User: The target is lipoyl synthase from bacteria: MRRDNPGTKLEVLVPDFEGNWEALQLVLDERPDVLNHNTETVPRLYRRVRNRADYARSLELLRRAGEYRDRCHPAMFTKSGIMLGLGESLEEVRQALRDVREQGTDILTVGQYMRPTMKHLPVERYWSPEEFEGLRQEALSLGYRFVEAGPLVRSPYHAGRHRAGAEGACGHHS

The starting nanobody, numbered sequentially along its chain, is: QVQLQESGGGLVQAGGSLRLSCAASGSTSNIDYMGWYRQAPGKQREFVAISEGDINAYAGSVKGRFTISRDNAKNTVYLQMNSLEPEDTAVYYCNVDVNNRDYWGQGTQVTVSA

Predicted complex (target, then binder):
């Protein structure tokens, strides 16, 4: 754990908890360095790609994590990710980047969907490195603090050891 | 590519205990989180517990009564359920994230009689 190794970055990936925000709060109370929740895809494709998920719920999770960060843990980053190649248009991706940024999300990853098995959705297209770079630059212009975009992007962001001096205490939260 | 095998459900009297387990097999090299959800008849599925690294989190309704744990060598997650109440009656589902994909078990029935 961080106390035994204070230079180790703690990133936690969470589901949407089916809207149980008390569960989100319990994870946030552990004071992760990065709270990660993947948006995965654009709203139009949500029913096909993530049939038990809800785009608005994922945005709300990110908003709540950002509000906690701003009030209680300013050194924490919030993070989300999107996969390309499932049939989305460029403009749909751009809108999702704006939507996710509007929740205060700090870190964005954009990667290429790779089909895990023949039972999963097919790859509709492979986006080019130039297209990923364009999206990376656009995301930076929207205010994301760190962006990784490319076909093999899967790595968590690591902020290093300087975070040891960033502390905050959350007041009463009802 | 990932198979989940749940076990440990059954019928128990109120106040009793059960231990659920869920073993993940197949392509399990990068398990991020393992957790439990439940669905009672006529209700939406709800979160119960999650384990990721050293962090465990619980729904408020089970906190203090349920304990999640993992055996990473066996890719198995457990849910120890103590002080069971009739309101805990549900189908319990294992949920595992591997390589940023969610996998779900078929569910195991837990029935708590008054």
């Amino acid at each position: 754990m961080r106390r035994d190794n204070p230079g180790t970055k703690l990133e936690v990936l969470v589901p949407d908890f089916e809207g149980n925000w008390e569960a989100l709060q319990l994870v946030l109370d552990e004071r992760p360095d990065v709270l990660n929740h993947n948006t995965e895809t654009v709203p139009r494709l949500y029913r096909r790609v993530r049939n038990r998920a809800d785009y608005a719920r994922s945005l709300e999770l990110l908003r709540r994590a950002g509000e906690y960060r701003d009030r209680c843990h300013p050194a924490m980053f919030t993070k989300s990710g999107i996969m390309l190649g499932l049939g989305e248009s460029l403009e749909e991706v751009r809108q999702a980047l704006r939507d996710v940024r509007e929740q205060g999300t700090d870190i964005l990853t954009v990667g290429q969907y790779m089909r895990p098995t023949m039972k999963h959705l097919p790859v509709e297209r492979y986006w080019s490195p130039e297209e990923f770079e364009g999206l990376r630059q656009e995301a930076l212009s929207l205010g994301y603090r760190f962006v990784e975009a490319g076909p093999l992007v899967r790595s968590p962001y690591h902020a290093g050891r300087h975070r040891a001096g960033a502390e905050g205490a959350c007041g009463h939260h009802s | 590519q990932v198979q989940l095998q749940e076990s440990g459900g059954g019928l128990v009297q109120a106040g009793g205990s059960l231990r659920l387990s869920c073993a993940a097999s197949g392509s399990t090299s990068n398990i991020d989180y393992m957790g439990w959800y439940r669905q009672a008849p006529g209700k939406q599925r709800e979160f119960v517990a999650i384990s990721e690294g050293d962090i465990n989190a619980y729904a408020g309704s089970v906190k203090g009564r349920f304990t999640i744990s993992r055996d990473n060598a066996k890719n198995t997650v457990y849910l120890q359920m103590n002080s069971l109440e009739p309101e805990d009656t549900a189908v319990y589902y294992c949920n595992v994230d591997v390589n940023n994909r969610d996998y779900w078990g078929q569910g195991t029935q837990v029935t708590v009689s008054a």

Advisor: All structures and binding outcomes here are predicted by computation, and none is measured in a laboratory.

User: In the first trial, is leucine in place of the binder's Asn100 a gain or a loss for binding?

Advisor: Seemingly a large loss, by prediction. Asn100, in CDR3, hydrogen-bonds to the target's Asn38, while the leucine variant has no reliable pose. The site may prefer a polar side chain. The starting design remains the reference, meaning the best design so far.

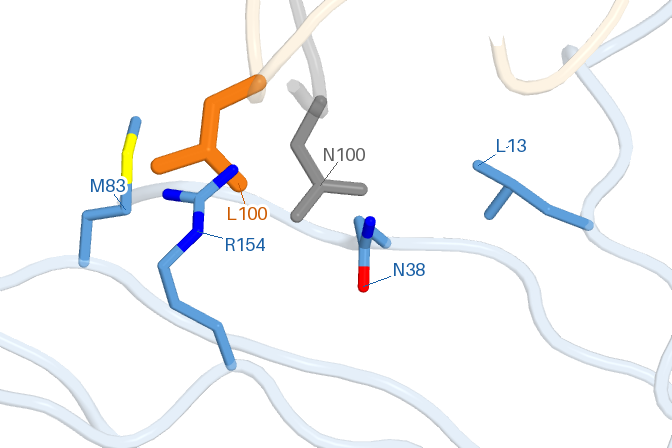
Leucine in place of Asn100, overlaid on the earlier pose near target Leu13, Asn38 and Met83, with the old side chain gray, the new one orange and target residues blue. These views use one predicted model apiece and draw its polar contacts as dashes; the text goes by what most predictions agree on, which may be fewer bonds.

User: Give me a call on glycine in place of Tyr33: keep, cut, or indifferent?

Advisor: Cut; predicted binding worsens sharply. This CDR1 tyrosine lies against the target's Leu13, Val14 and Pro15. Glycine has no side chain to cover that hydrophobic stretch, which probably explains why no convincing pose emerges.

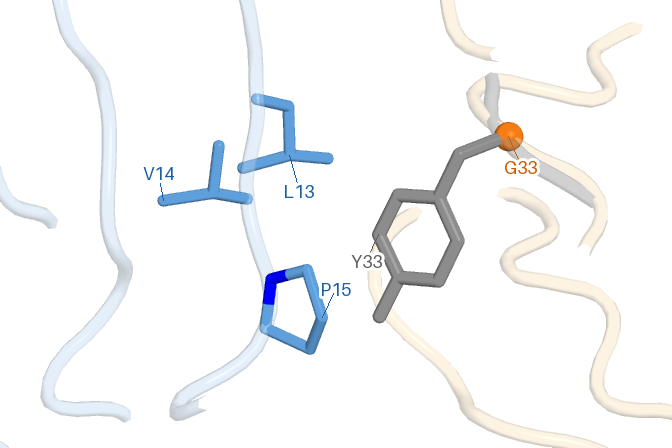
Glycine in place of Tyr33, overlaid on the earlier pose beside target Leu13, Val14 and Pro15.

User: How does the variant with tyrosine in place of Asp102 bind compared with the reference?

Advisor: It is predicted to bind much more weakly, and its placement is uncertain. Asp102, in CDR3, only grazes the target's Arg50. Losing a negative charge near arginine or adding bulk could matter, but so slight a contact does not explain the result.

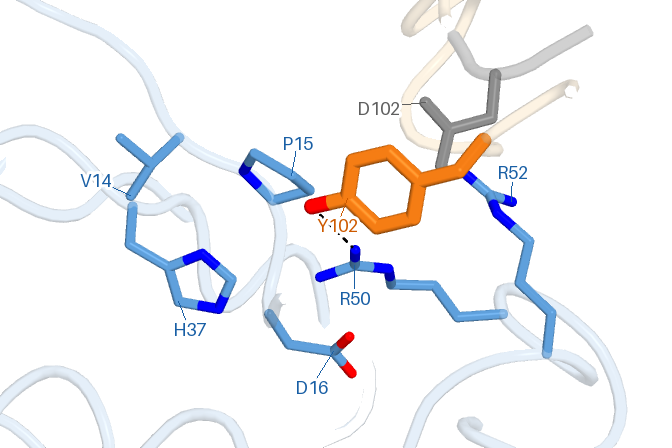
Tyrosine in place of Asp102, with target Asp16, Arg50 and Arg52.

User: What is your verdict on histidine in place of both Ile55 and Arg101, with phenylalanine in place of Tyr58: a help, a hindrance, or neither?

Advisor: A major predicted hindrance. In the reference, CDR2's Ile55 rests on the target's Glu30 and Tyr58 brushes its Leu26, while CDR3's Arg101 meets its Pro116. The variant has no dependable pose, and no single mutation can be blamed.

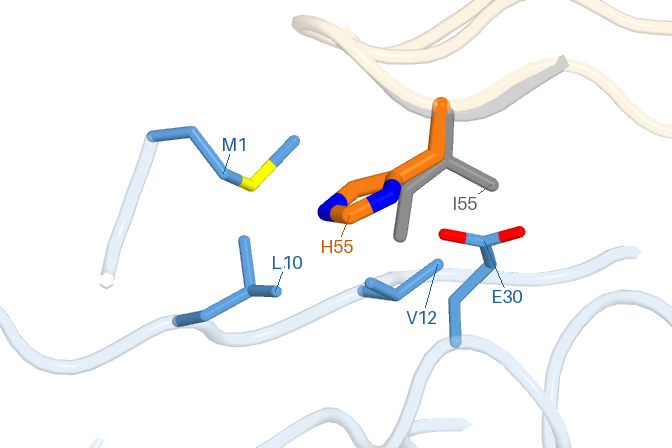
Histidine in place of Ile55, overlaid on the earlier pose near target Leu10, Val12 and Glu30.

User: Is threonine in place of Asn100 a gain or a loss?

Advisor: Seemingly neither; a predicted wash, so the reference stays. Threonine gives up the hydrogen bond and merely skims the target's Leu13, Asn38, Glu40 and Ser155, while the binder's Tyr37 gains contact with target Phe17. That bond looks dispensable, so leucine's trouble may lie in its shape or lack of polarity.

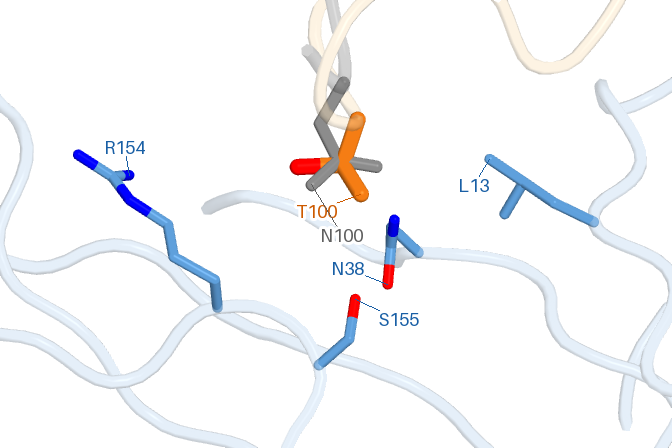
Threonine in place of Asn100, with target Leu13, Asn38 and Ser155.

User: Keep or cut aspartate in place of Tyr33, threonine in place of Asp54 and glutamate in place of Asp97?

Advisor: Cut; computed binding falls steeply, with no trustworthy pose. Asp54 in CDR2 has no lasting target contact, and Asp97 in CDR3 hardly reaches target Leu13. Trading Tyr33's ring for a charge beside a hydrophobic stretch is the likeliest cause, though this trial does not isolate it.

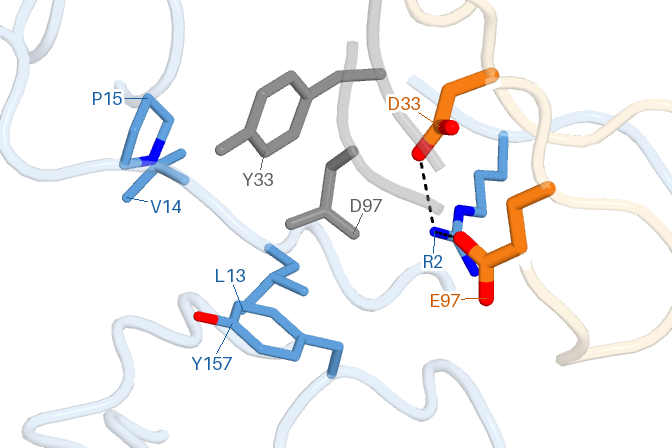
Aspartate in place of Tyr33 and glutamate in place of Asp97, with target Leu13, Val14 and Pro15.

User: Describe how the variant with phenylalanine in place of Arg101 binds.

Advisor: It is predicted to bind far more tightly and becomes the reference. Arginine lies against only the target's Pro116, whereas phenylalanine also reaches its Tyr113. A flat, nonpolar ring plausibly fits these two cyclic side chains better than a flexible, charged one does.

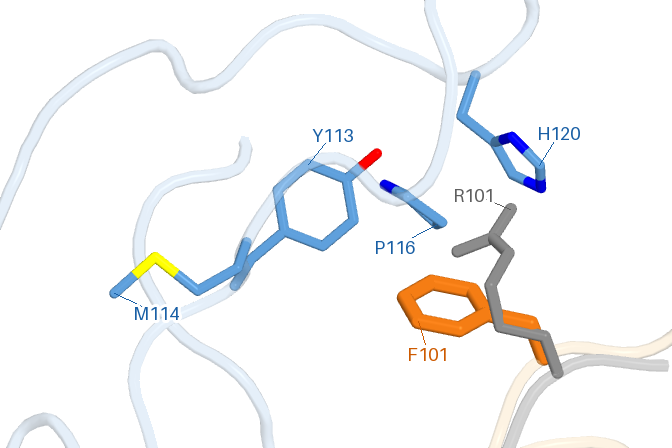
Phenylalanine in place of Arg101, with target Tyr113, Pro116 and His120.

User: Do asparagine in place of Asp32, leucine in place of Glu52 and glycine in place of Asp54 help or hinder?

Advisor: A predicted help, and all three enter the reference. In CDR2, Glu52 touches the target's Val12 and Leu13 and hydrogen-bonds to the latter's backbone. Leucine instead nestles against target Val14 and Val27, between a strand and a helix. Position 32, in CDR1, stays on Leu13, and position 54 loses a faint contact with target Arg161. Leucine seems well matched to the valines, but the credit belongs to the group.

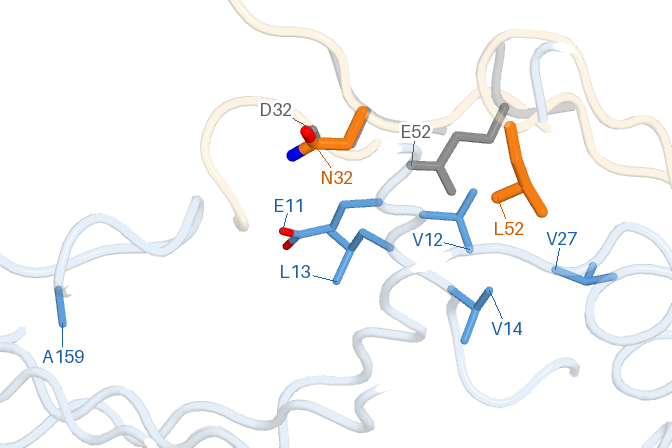
Leucine in place of Glu52 and asparagine in place of Asp32, with target Val12, Leu13, Val14 and Val27.

User: Are arginine in place of Tyr33, isoleucine in place of Leu52 and asparagine in place of Tyr103 a gain or a loss?

Advisor: Seemingly a loss in predicted binding, so none is kept. Arginine hydrogen-bonds to the target's Leu13 backbone and retains Pro15, but leaves Val14. Isoleucine meets target Val12 and Val14 without reaching Val27. In CDR3, Asn103 drops a light contact with target His120, and Phe101 parts from target Tyr113. The lost packing may outweigh the new bond, though the mutations cannot be separated.

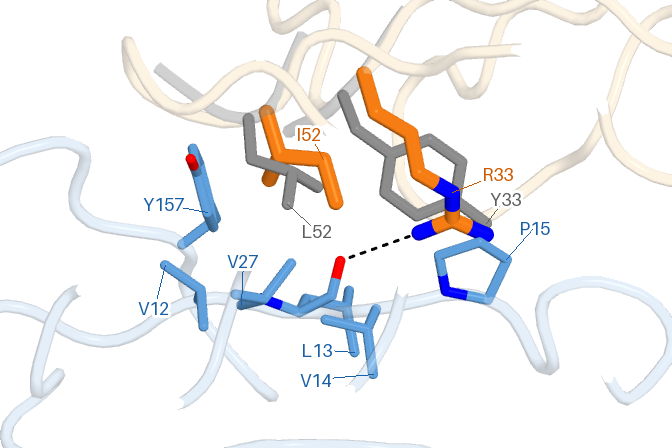
Isoleucine in place of Leu52 and arginine in place of Tyr33, with target Val12, Leu13, Val14, Pro15 and Val27.

User: What is your call on asparagine in place of Asp97?

Advisor: Keep; predicted binding improves, making this the reference. Both side chains just skim the target's Leu13, and the binder's Ile50 loses contact with target Phe17, so the contacts do not explain the gain. Perhaps a neutral amide is easier to bury here than a charge.

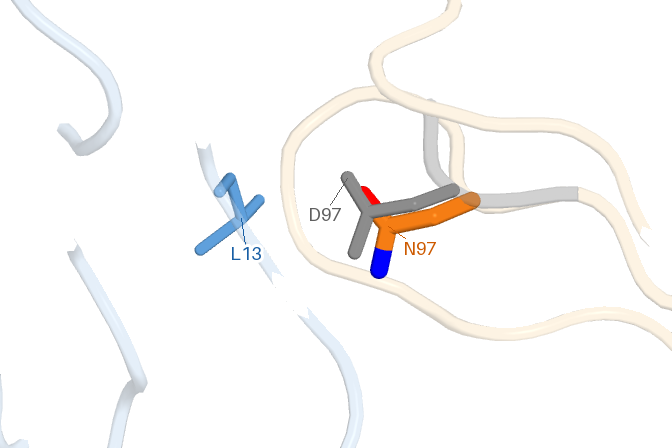
Asparagine in place of Asp97, beside target Leu13.

User: How does the variant with proline in place of Asn32, valine in place of Ile50 and leucine in place of Tyr103 bind?

Advisor: It is expected to bind about as the reference does, and is not adopted. Proline holds the target's Leu13 and adds its Tyr157. Valine, in CDR2, keeps target Pro15, while leucine only brushes target His120, where Tyr103 sits snugly. These changes may offset one another, or each may matter little.

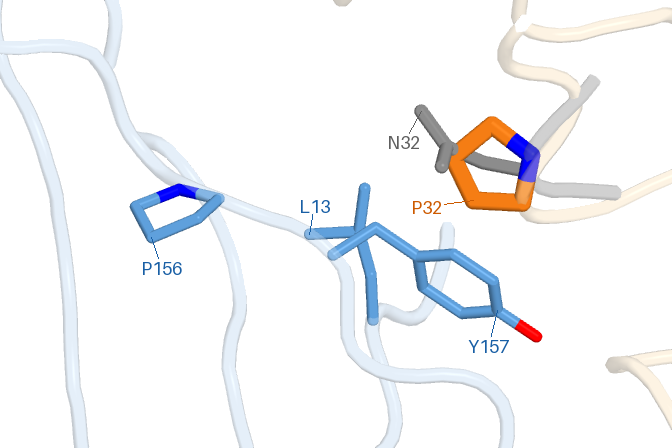
Proline in place of Asn32, with target Leu13, Pro156 and Tyr157.

User: Is lysine in place of Ile55 a help, a hindrance, or neither?

Advisor: A large hindrance in the prediction, so isoleucine stays. Ile55 rests on Val27 and Glu30 of a target helix. Lysine forms a salt bridge with Glu30 but leaves Val27, and the pose shifts. The binder's Ile50 regains target Phe17, but its Leu52, Ala57 and Phe101 lose target Val14, Ala23 and His120, respectively. An exposed salt bridge probably cannot repay that much lost packing.

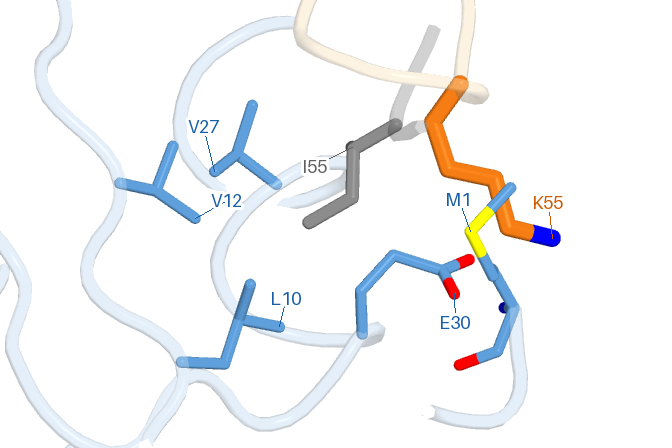
Lysine in place of Ile55, with target Val12, Val27 and Glu30.

User: Is leucine in place of Asn32 a gain or a loss?

Advisor: Seemingly neither; predicted binding is level, and the reference stands. Leucine lies against the target's Leu13 as asparagine does, while the binder's Tyr33 and Leu52 both slip off target Val14. Extra hydrophobicity here appears to buy nothing overall.

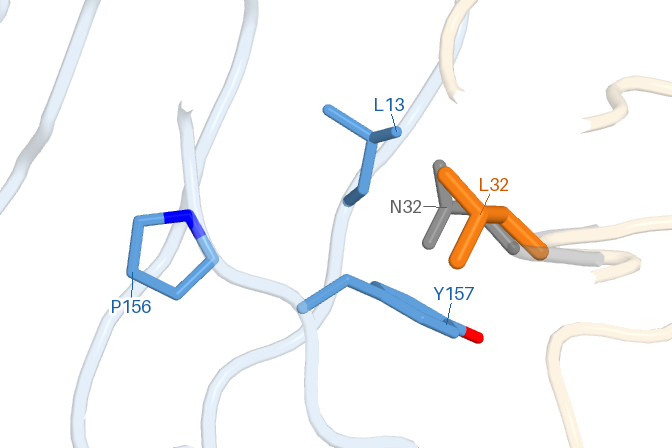
Leucine in place of Asn32, with target Leu13, Pro156 and Tyr157.

User: Keep, cut, or indifferent on valine in place of Tyr33?

Advisor: Cut; modelled binding is much worse, with no reliable pose. Valine is hydrophobic but presumably too short to span the target's Leu13, Val14 and Pro15 as tyrosine does. Together with the glycine result, this suggests the site needs a broad side chain.

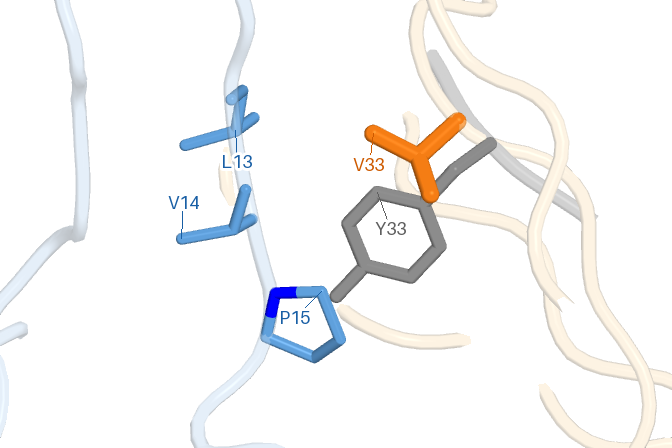
Valine in place of Tyr33, with target Leu13, Val14 and Pro15.

User: How does the variant with histidine in place of Asn100 compare?

Advisor: It is predicted to bind about as well as the reference, so asparagine stays. In this reference, Asn100 only grazes the target's Leu13, Asn38, Glu40 and Ser155. Histidine hydrogen-bonds to target Glu40 and presses against both it and Met83, without net benefit. As with threonine, a polar replacement seems to be tolerated.

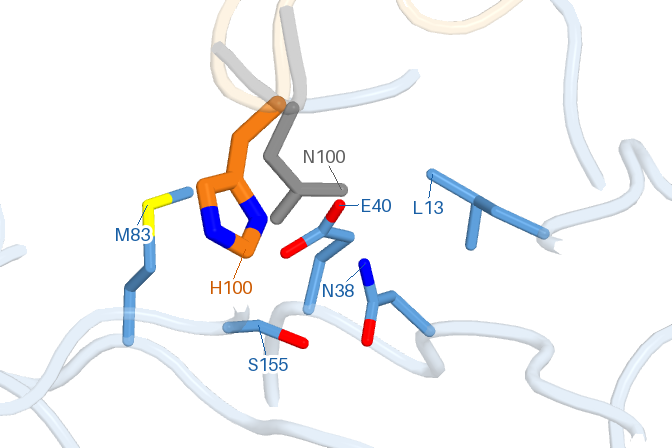
Histidine in place of Asn100, with target Asn38, Glu40 and Met83.

User: What is your verdict on tyrosine in place of Leu52?

Advisor: A predicted hindrance, so it is dropped. Leu52 now touches the target's Val12, Val14 and Val27. Tyrosine keeps only Val12 of these, adding Leu13 and a hydrogen bond to its backbone. The binder's Ile50 gains target Phe17, and its Gly60 makes a backbone hydrogen bond to target Glu22. However, Tyr33 loses target Val14 and Ile55 loses target Val27, suggesting that the bulky ring unsettles its neighbors.

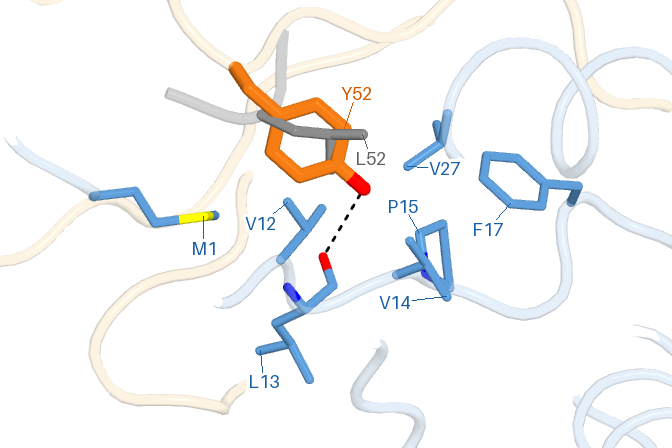
Tyrosine in place of Leu52, with target Val12, Leu13, Val14 and Val27.

User: And is valine in place of Leu52 a gain or a loss?

Advisor: Seemingly a wash by prediction, and leucine stays. Valine reaches only the target's Val12, while the binder's Ile50 picks up target Phe17. Touching all three target valines therefore seems optional, and a smaller aliphatic residue fits here more easily than tyrosine.

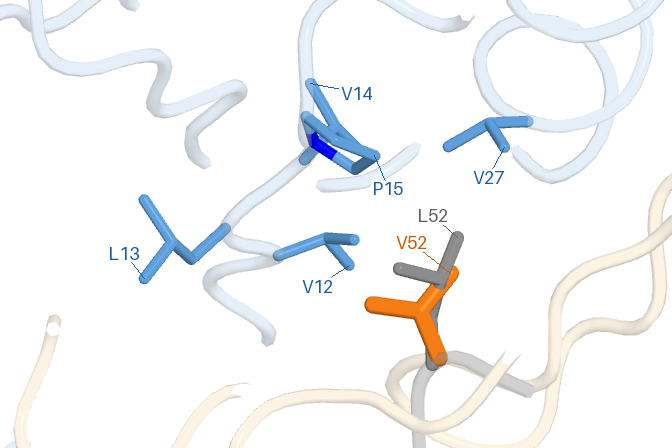
Valine in place of Leu52, with target Val12, Val14 and Val27.

User: Which design is best overall?

Advisor: The one carrying Asn32, Leu52, Gly54, Asn97 and Phe101. It is predicted to bind far better than the start, with a confidently modelled interface. Its sequence is: QVQLQESGGGLVQAGGSLRLSCAASGSTSNINYMGWYRQAPGKQREFVAISLGGINAYAGSVKGRFTISRDNAKNTVYLQMNSLEPEDTAVYYCNVNVNNFDYWGQGTQVTVSA

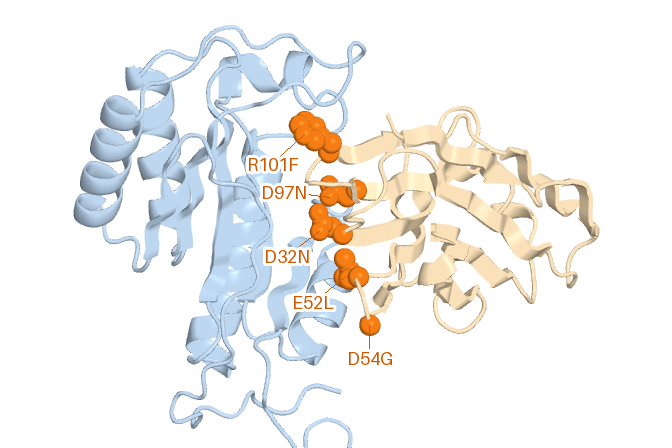
The final complex, with the target pale blue, the binder pale orange and side chains that differ from the start as orange spheres.

User: What does this target want from a binder?

Advisor: The predictions favor covering two patches with well-fitted, largely nonpolar side chains. On the target's Val12 to Pro15 stretch and the neighboring helix, they favor the binder's broad Tyr33, a modest aliphatic residue at 52 and isoleucine at 55. On the target's Tyr113, Pro116 and His120, they favor phenylalanine at binder position 101, supported by Tyr103.

The framework also contributes in the model, though no trial tests it. The binder's Phe47 lies against target Phe17, Asn20 and Ala23, and its Arg45 forms a salt bridge with target Glu18.

Elsewhere on the binder, the predictions favor neutral asparagine over aspartate at 97 and a polar residue at 100, while position 32 is permissive. They disfavor shrinking Tyr33 or placing tyrosine at 52 or 102, lysine at 55 or leucine at 100. Against this target, a new hydrogen bond or salt bridge is not predicted to make up for disturbed packing.